Side-chain swaps in a minibinder against a DUF952 domain-containing protein

A phenylalanine on one of the target's helices stood out in the binding site, where it met side chains from two helices of a 77-residue minibinder. The target was a DUF952 domain-containing protein from the Terrabacteria group, possibly a single domain of it.

Target sequence: METYHRESAAAREAGITYHLVPVPVWEAAKSTEWYTPEAYEADGFIHCTNGIDQLVDVATMFYVADDREFRVLVLDVSSINSDIRYDDDGQLFPHIYGPLNTSAVVGEFAVSRLDDGTFLSINR

Starting binder sequence: QTIDELKAFLEELKERFRERRRRGGGSGRGRLRWVAKAREELRDIVRSLRSRKRSPEEQAEIDEIVSRAERVLAFML

Predicted structure:
Amino acid sequence: METYHRESAAAREAGITYHLVPVPVWEAAKSTEWYTPEAYEADGFIHCTNGIDQLVDVATMFYVADDREFRVLVLDVSSINSDIRYDDDGQLFPHIYGPLNTSAVVGEFAVSRLDDGTFLSINR
Amino acid sequence: QTIDELKAFLEELKERFRERRRRGGGSGRGRLRWVAKAREELRDIVRSLRSRKRSPEEQAEIDEIVSRAERVLAFML
Repeated sequence: METYHRESAAAREAGITYHLVPVPVWEAAKSTEWYTPEAYEADGFIHCTNGIDQLVDVATMFYVADDREFRVLVLDVSSINSDIRYDDDGQLFPHIYGPLNTSAVVGEFAVSRLDDGTFLSINR
Repeated sequence: QTIDELKAFLEELKERFRERRRRGGGSGRGRLRWVAKAREELRDIVRSLRSRKRSPEEQAEIDEIVSRAERVLAFML
């Protein structure tokens, strides 16, 4: 049916999820035990996305005007210490209710952008 | 005209998400209540649009905008 539902199923089957973070924020946090994103206090949780195509589309919708470089963190869900919830239909956007233990980060990669700020999906 | 209403609705959702973050957020109940109201509004717009015949190209545009609006709301949920 929908591409993003297939991506969500694949991420959930692999036991991973993705989190978008500005490079300077991650560089400051990656050597610490616990991480919270800049919007953590405002949101009440950490946003994750189950799929790269879905993540870049959402990033463009909300972060197009933020001209910093961004990283995508690959999270091992079974290693996340805080409560993680999959409350939306399709389980596209997990939310972590608490700080993220940085030991759950099992990978990271850069995200390319157009000059107008559009985030690009890169097939791996 | 009604497609323009859907486009404006999507832009309003994105701006309200940014406003919520700028204000430092609010209660979880306030967020969930807002999402529920916005989902109801989206449903009403979609119902209005689906009562009319249109080209496949117009339908594809509507489906894409609806998909984006629903994902904004799901991202906030």

That residue, Phe62, formed a largely nonpolar surface with the target's Tyr4, Val58, Met61 and Phe93, and the site also included the acidic Asp43, Asp57 and Asp88. The binder engaged it mainly through helices 1 and 3. All structures and changes in binding were predicted by computation, and none was confirmed by measurement. Each trial made one or more swaps in the current lead, the best binder up to that point.

Trial 1. After the swap Phe75→Tyr in helix 3, the complex was predicted to stay about as stable as before. Both rings lay against the target's His47, Val58, Phe62 and Phe93, and the backbone hydrogen bonds to its His47 and His95 persisted. The added hydroxyl found no partner, and the starting design remained the current lead.

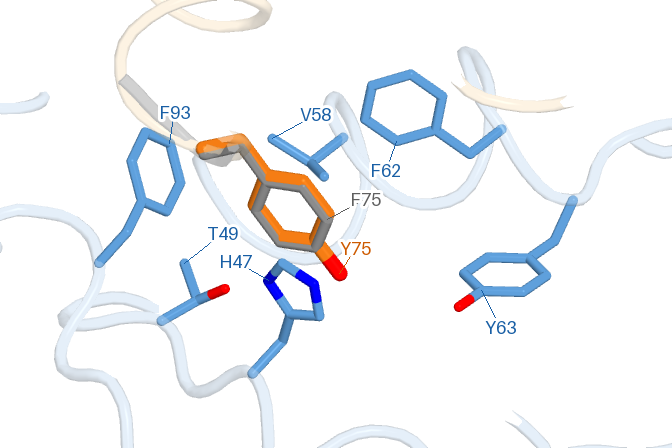
Binder swap Phe75→Tyr, with the old side chain in gray, the new one in orange and target residues, including His47, Val58, Phe62 and Phe93, in blue. Dashes in these pictures mark polar contacts in a single prediction; the text goes by what most predictions agree on, which may be fewer bonds.

Trial 2. When the binder underwent Gly24→Trp, in the loop after helix 1, its complex was predicted to form less readily. Glycine had grazed the target's Glu41 and Ala42, and the much larger tryptophan only brushed Ala42. Binder Arg20 gained a salt bridge to target Asp43, but binder Arg21 lost its hydrogen bond to target Tyr63, and binder Leu77 left target Asp88. A bulky residue in this flexible loop may have shifted the binder, and the swap was dropped.

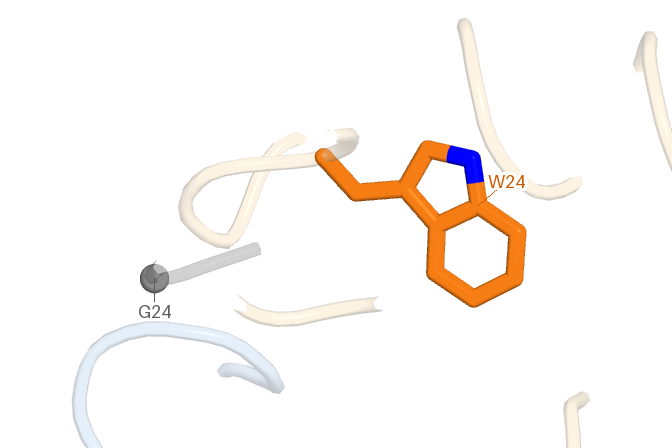
Binder swap Gly24→Trp, with the old binder laid onto the new pose and no target residue close enough to be drawn.

Trial 3. The model suggested that Arg71→Leu, in helix 3, left affinity for the target higher than before. Arginine had formed a salt bridge with the target's Asp57 and a hydrogen bond with its Gln54. Leucine gave up both, kept contact with the target's Tyr4 and Phe93, and settled against its Gln54 and Val58, so a compact nonpolar side chain probably suited this spot better. Among other shifts, binder Gly25 gained a backbone hydrogen bond with target Ala42 and binder Glu70 reached target Met1, while binder Phe75 lost its hydrogen bond to target His47. This design became the current lead.

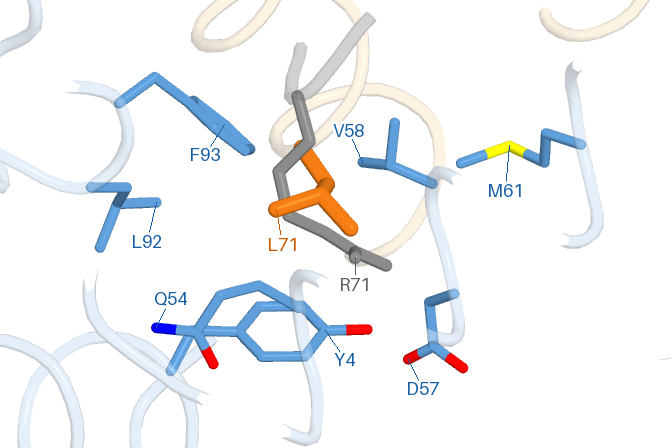
Binder swap Arg71→Leu among target residues including Tyr4, Gln54, Asp57, Val58 and Phe93.

Trial 4. With Leu71→Ile, the binder was predicted to hold the target far less firmly. Isoleucine still touched the target's Tyr4 and Phe93, but traded Gln54 and Val58 for Met1 and Met61. The two side chains are isomers, so shape was the likely cause: isoleucine branches nearer the backbone and may have been unable to fill the same space. Leu71 was retained.

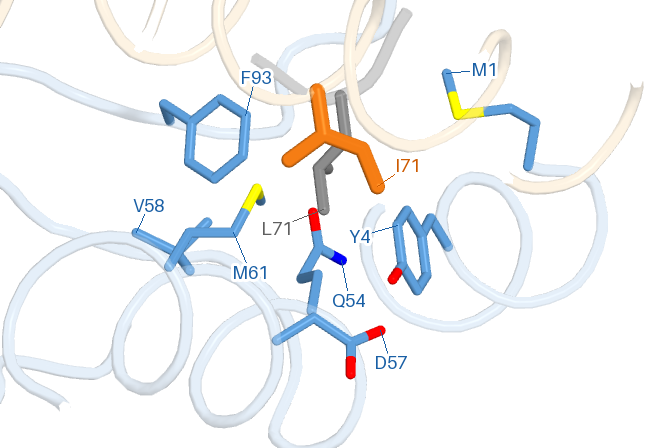
Binder swap Leu71→Ile among target residues including Met1, Tyr4, Gln54, Val58, Met61 and Phe93.

Trial 5. Our model suggested that Gly24→Phe together with Leu71→Met severely hindered recognition of the target. The binder could no longer be placed reliably, leaving no contacts to compare with those of the loop glycine and the well-packed leucine. Neither swap could be blamed alone, and both were discarded.

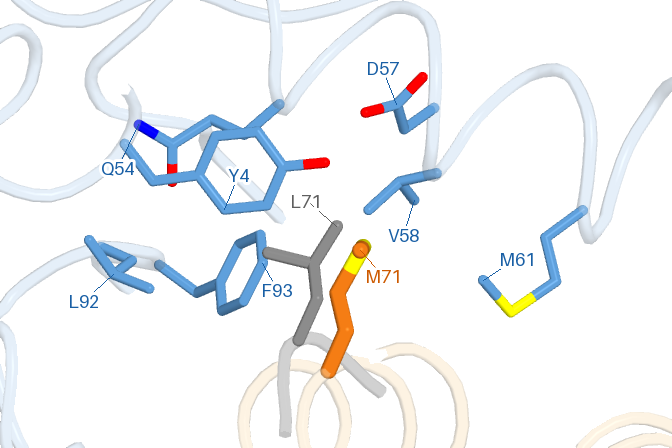
Binder swap Leu71→Met with target residues including Tyr4, Gln54, Val58 and Phe93.

Trial 6. For Arg21→Tyr, in helix 1, the prediction was a large regression from the current lead. Arginine had rested on the target's Ala39 and Asp43, forming a salt bridge with Asp43 and a hydrogen bond with Tyr63. The variant had no dependable binding geometry, possibly because a neutral ring could not replace the charge pairing. Arg21 was kept.

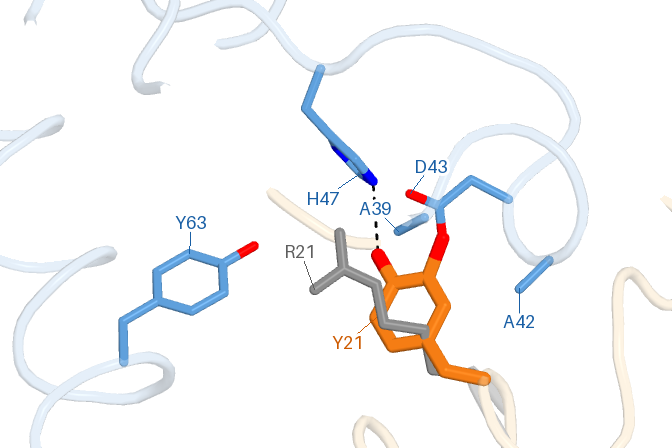
Binder swap Arg21→Tyr with target Ala39, Ala42, Asp43, His47 and Tyr63.

Trial 7. Owing to Arg21→Lys, the modelled complex weakened greatly. Lysine preserved the positive charge but touched only the target's Ala42, losing the links to its Ala39, Asp43 and Tyr63. Binder Arg20 took up a salt bridge with target Asp43, while the contacts gained by binder Gly25 and Glu70 in trial 3 disappeared. Charge alone seemed insufficient without arginine's longer reach and multiple hydrogen-bond donors. The current lead stood.

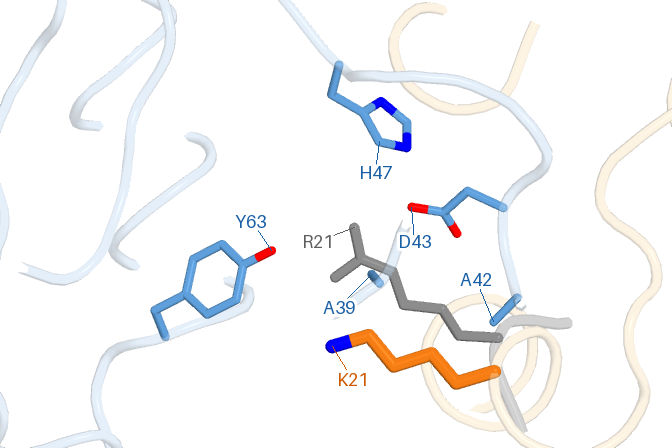
Binder swap Arg21→Lys with target Ala39, Ala42, Asp43, His47 and Tyr63.

Trial 8. When the binder underwent both Lys14→Val and Arg21→Tyr in helix 1, its complex was expected to form far less readily. Valine kept lysine's contact with the target's Phe62 but not with its Met61. Tyrosine lay against the target's Ala39 and hydrogen-bonded to its Tyr63, but made no salt bridge. Binder Arg20 again paired with target Asp43, and binder Gly25 and Glu70 again lost their contacts. Arg21→Tyr had done similar harm alone, so the effect of valine was unclear. Neither swap was kept.

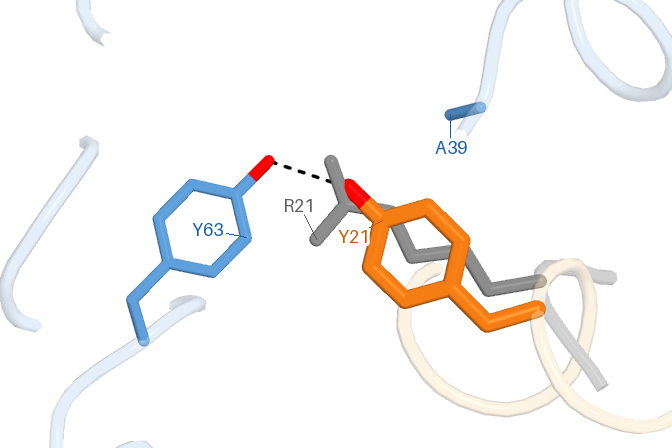
Binder swap Arg21→Tyr with target Ala39 and Tyr63, the old binder laid onto the new pose.

Trial 9. The model suggested that Arg68→His, in helix 3, raised affinity for the target. In the current lead, arginine had only skimmed the target's Met61, whereas histidine packed against it. A compact ring can sit well on methionine's flexible, sulfur-containing side chain, which may account for the gain. Binder Arg21 lost its packing against target Asp43 but kept the salt bridge. His68 was carried forward with Leu71.

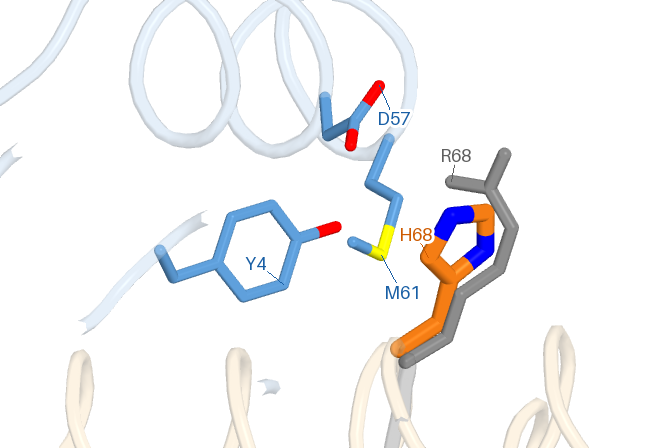
Binder swap Arg68→His with target Tyr4, Asp57 and Met61.

Trial 10. With Leu10→Tyr and Arg21→Trp, both in helix 1, the binder was predicted to hold the target much less firmly. Leu10 had made no lasting contact with the target, and no trustworthy arrangement emerged for the variant. Losing arginine's bonds to the target's Asp43 and Tyr63 was a plausible cause, although the two swaps were not separated. Both were dropped.

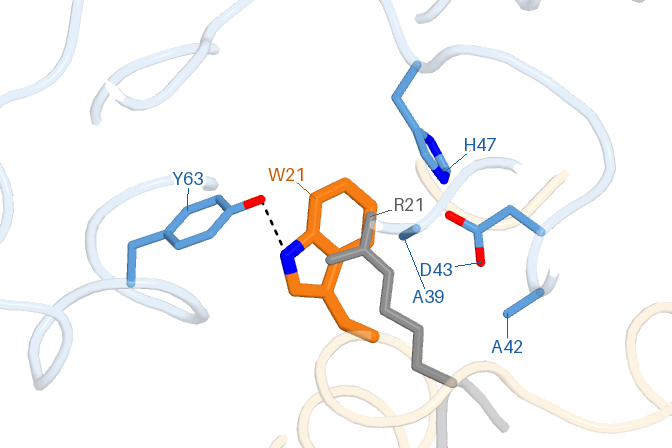
Binder swap Arg21→Trp with target Ala39, Ala42, Asp43, His47 and Tyr63.

Trial 11. Our model suggested that Phe75→Tyr combined with Leu77→Gln, at the binder's C-terminus, enhanced recognition of the target. Tyrosine kept the ring's contacts with the target's His47, Val58, Phe62 and Phe93. Glutamine stayed against the target's Asp88 and added a hydrogen bond to the backbone of its Asp87, and a polar amide plausibly suited this acidic loop better than leucine. Tyrosine alone had been neutral in trial 1, which pointed toward glutamine, though that comparison used an earlier design. Both swaps entered the current lead.

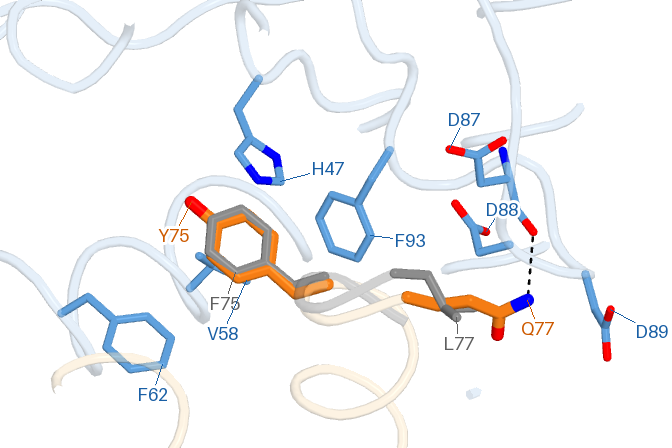
Binder swaps Phe75→Tyr and Leu77→Gln with target residues including His47, Phe62, Asp87, Asp88 and Phe93.

Trial 12. For Asp44→Gln, in helix 2, the prediction was essentially no change from the current lead. Neither side chain touched the target consistently, which probably explained why removing the charge mattered little. The swap was not adopted.

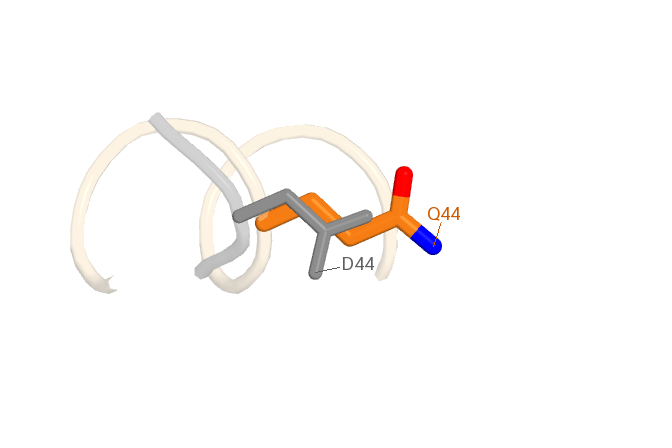
Binder swap Asp44→Gln, with no target residue close enough to be drawn.

Trial 13. After Ser67→Asp in helix 3, the modelled complex stayed about as stable as before. Both residues hydrogen-bonded to the backbone of the target's Met1, and aspartate also leaned against that residue. The extra contact at the end of the target chain brought no evident benefit, so Ser67 remained.

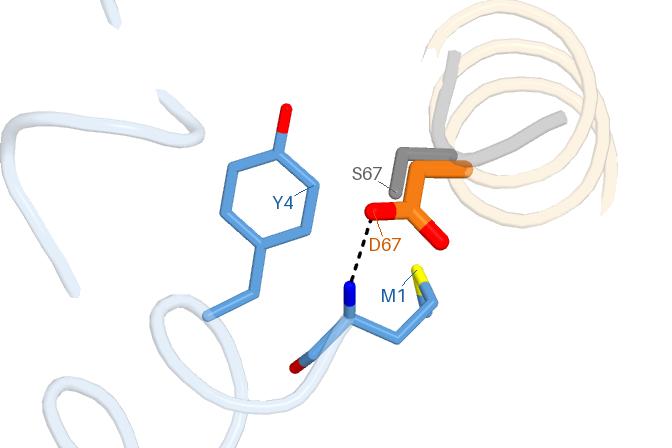
Binder swap Ser67→Asp with target Met1 and Tyr4.

Trial 14. When the binder underwent Arg18→Ile in helix 1, its complex was predicted to form less readily. Arginine had touched the target's Phe62 and hydrogen-bonded to the backbone of its Met61. Isoleucine, whose side chain has no donor, kept only the Phe62 contact. The missing bond was the likely cost, and Arg18 was retained.

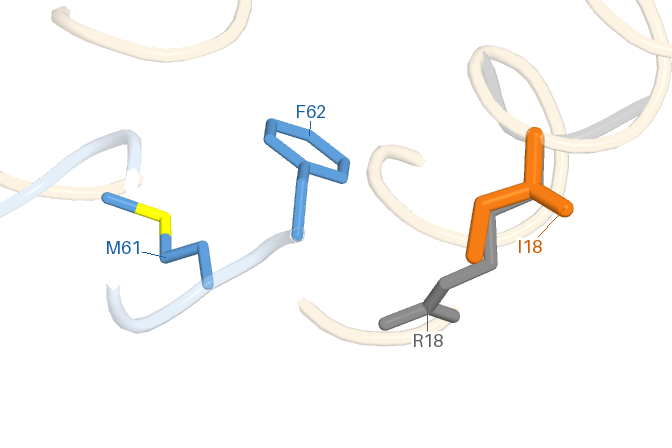
Binder swap Arg18→Ile with target Met61 and Phe62.

Trial 15. The model suggested that Arg21→Lys, repeated on the current lead, left affinity far lower than before. This time lysine kept the hydrogen bond to the target's Tyr63, but it again lost Ala39 and the salt bridge with Asp43. Binder Arg18 and Ala74 also stopped packing against target Phe62 and Asp88, respectively. As in trial 8, a bond to target Tyr63 appeared insufficient without the salt bridge from the same residue. The swap was rejected.

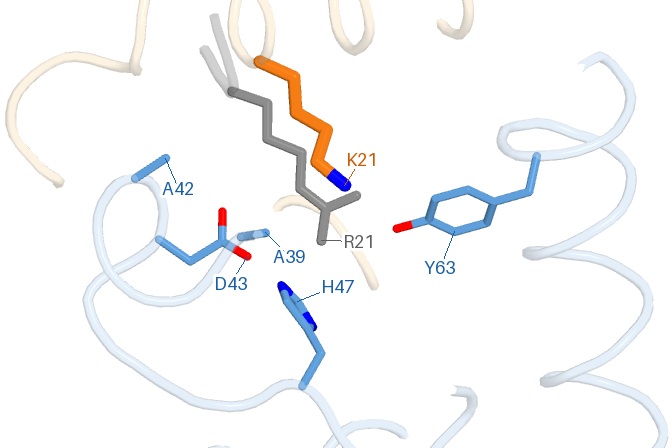
Binder swap Arg21→Lys with target Ala39, Ala42, Asp43, His47 and Tyr63.

Trial 16. With Met76→Asn in helix 3, the binder was predicted to hold the target about as firmly. Neither residue made a persistent contact with the target. Changes elsewhere may have offset each other: for example, binder Tyr75 gained a backbone hydrogen bond to target His95, while binder Gln77 lost its bond to target Asp87. Met76 was kept.

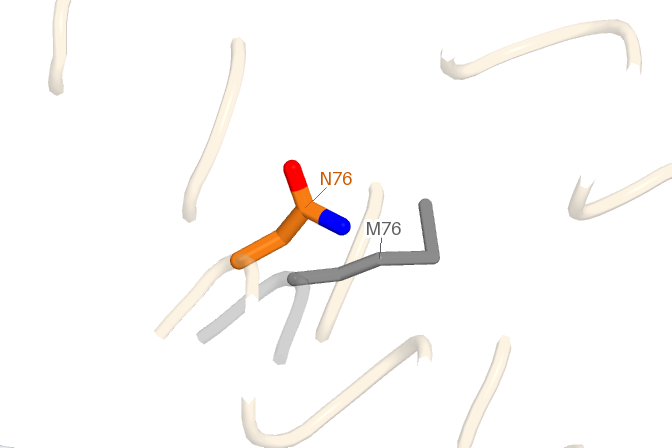
Binder swap Met76→Asn, with no target residue close enough to be drawn.

The best design overall came from trial 11 and carried Arg68→His, Arg71→Leu, Phe75→Tyr and Leu77→Gln. It was predicted to bind far better than the starting design, and its interface was modelled with confidence.

Final binder sequence: QTIDELKAFLEELKERFRERRRRGGGSGRGRLRWVAKAREELRDIVRSLRSRKRSPEEQAEIDEIVSHAELVLAYMQ

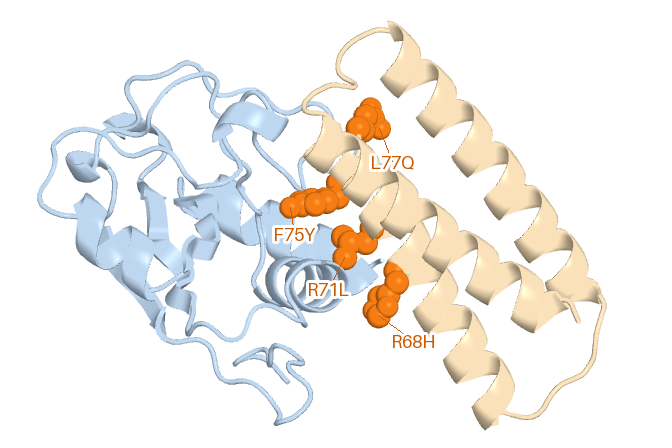
The whole final complex, with the target in pale blue, the binder in pale orange and the side chains that differ from the start as orange spheres.

The predictions favored a binder that combined polar anchors on helix 1 with close packing from helix 3. On helix 1, they favored arginine at position 21, linking the target's Asp43 and Tyr63, and at position 18, reaching the backbone of its Met61. On helix 3, they favored leucine at 71 against the target's Tyr4, Val58 and Phe93, and histidine at 68 against its Met61, while either phenylalanine or tyrosine served at 75. Glutamine at 77, tested only alongside Tyr75, appeared to suit the target's acidic loop. Binder Lys14, Phe17, Val72 and Ala74 added packing but were never varied on their own, and the swaps at 44, 67 and 76 made little difference. The predictions argued against replacing binder Arg21, even with lysine, against isoleucine at 18 or 71, and against a bulky aromatic residue in place of Gly24.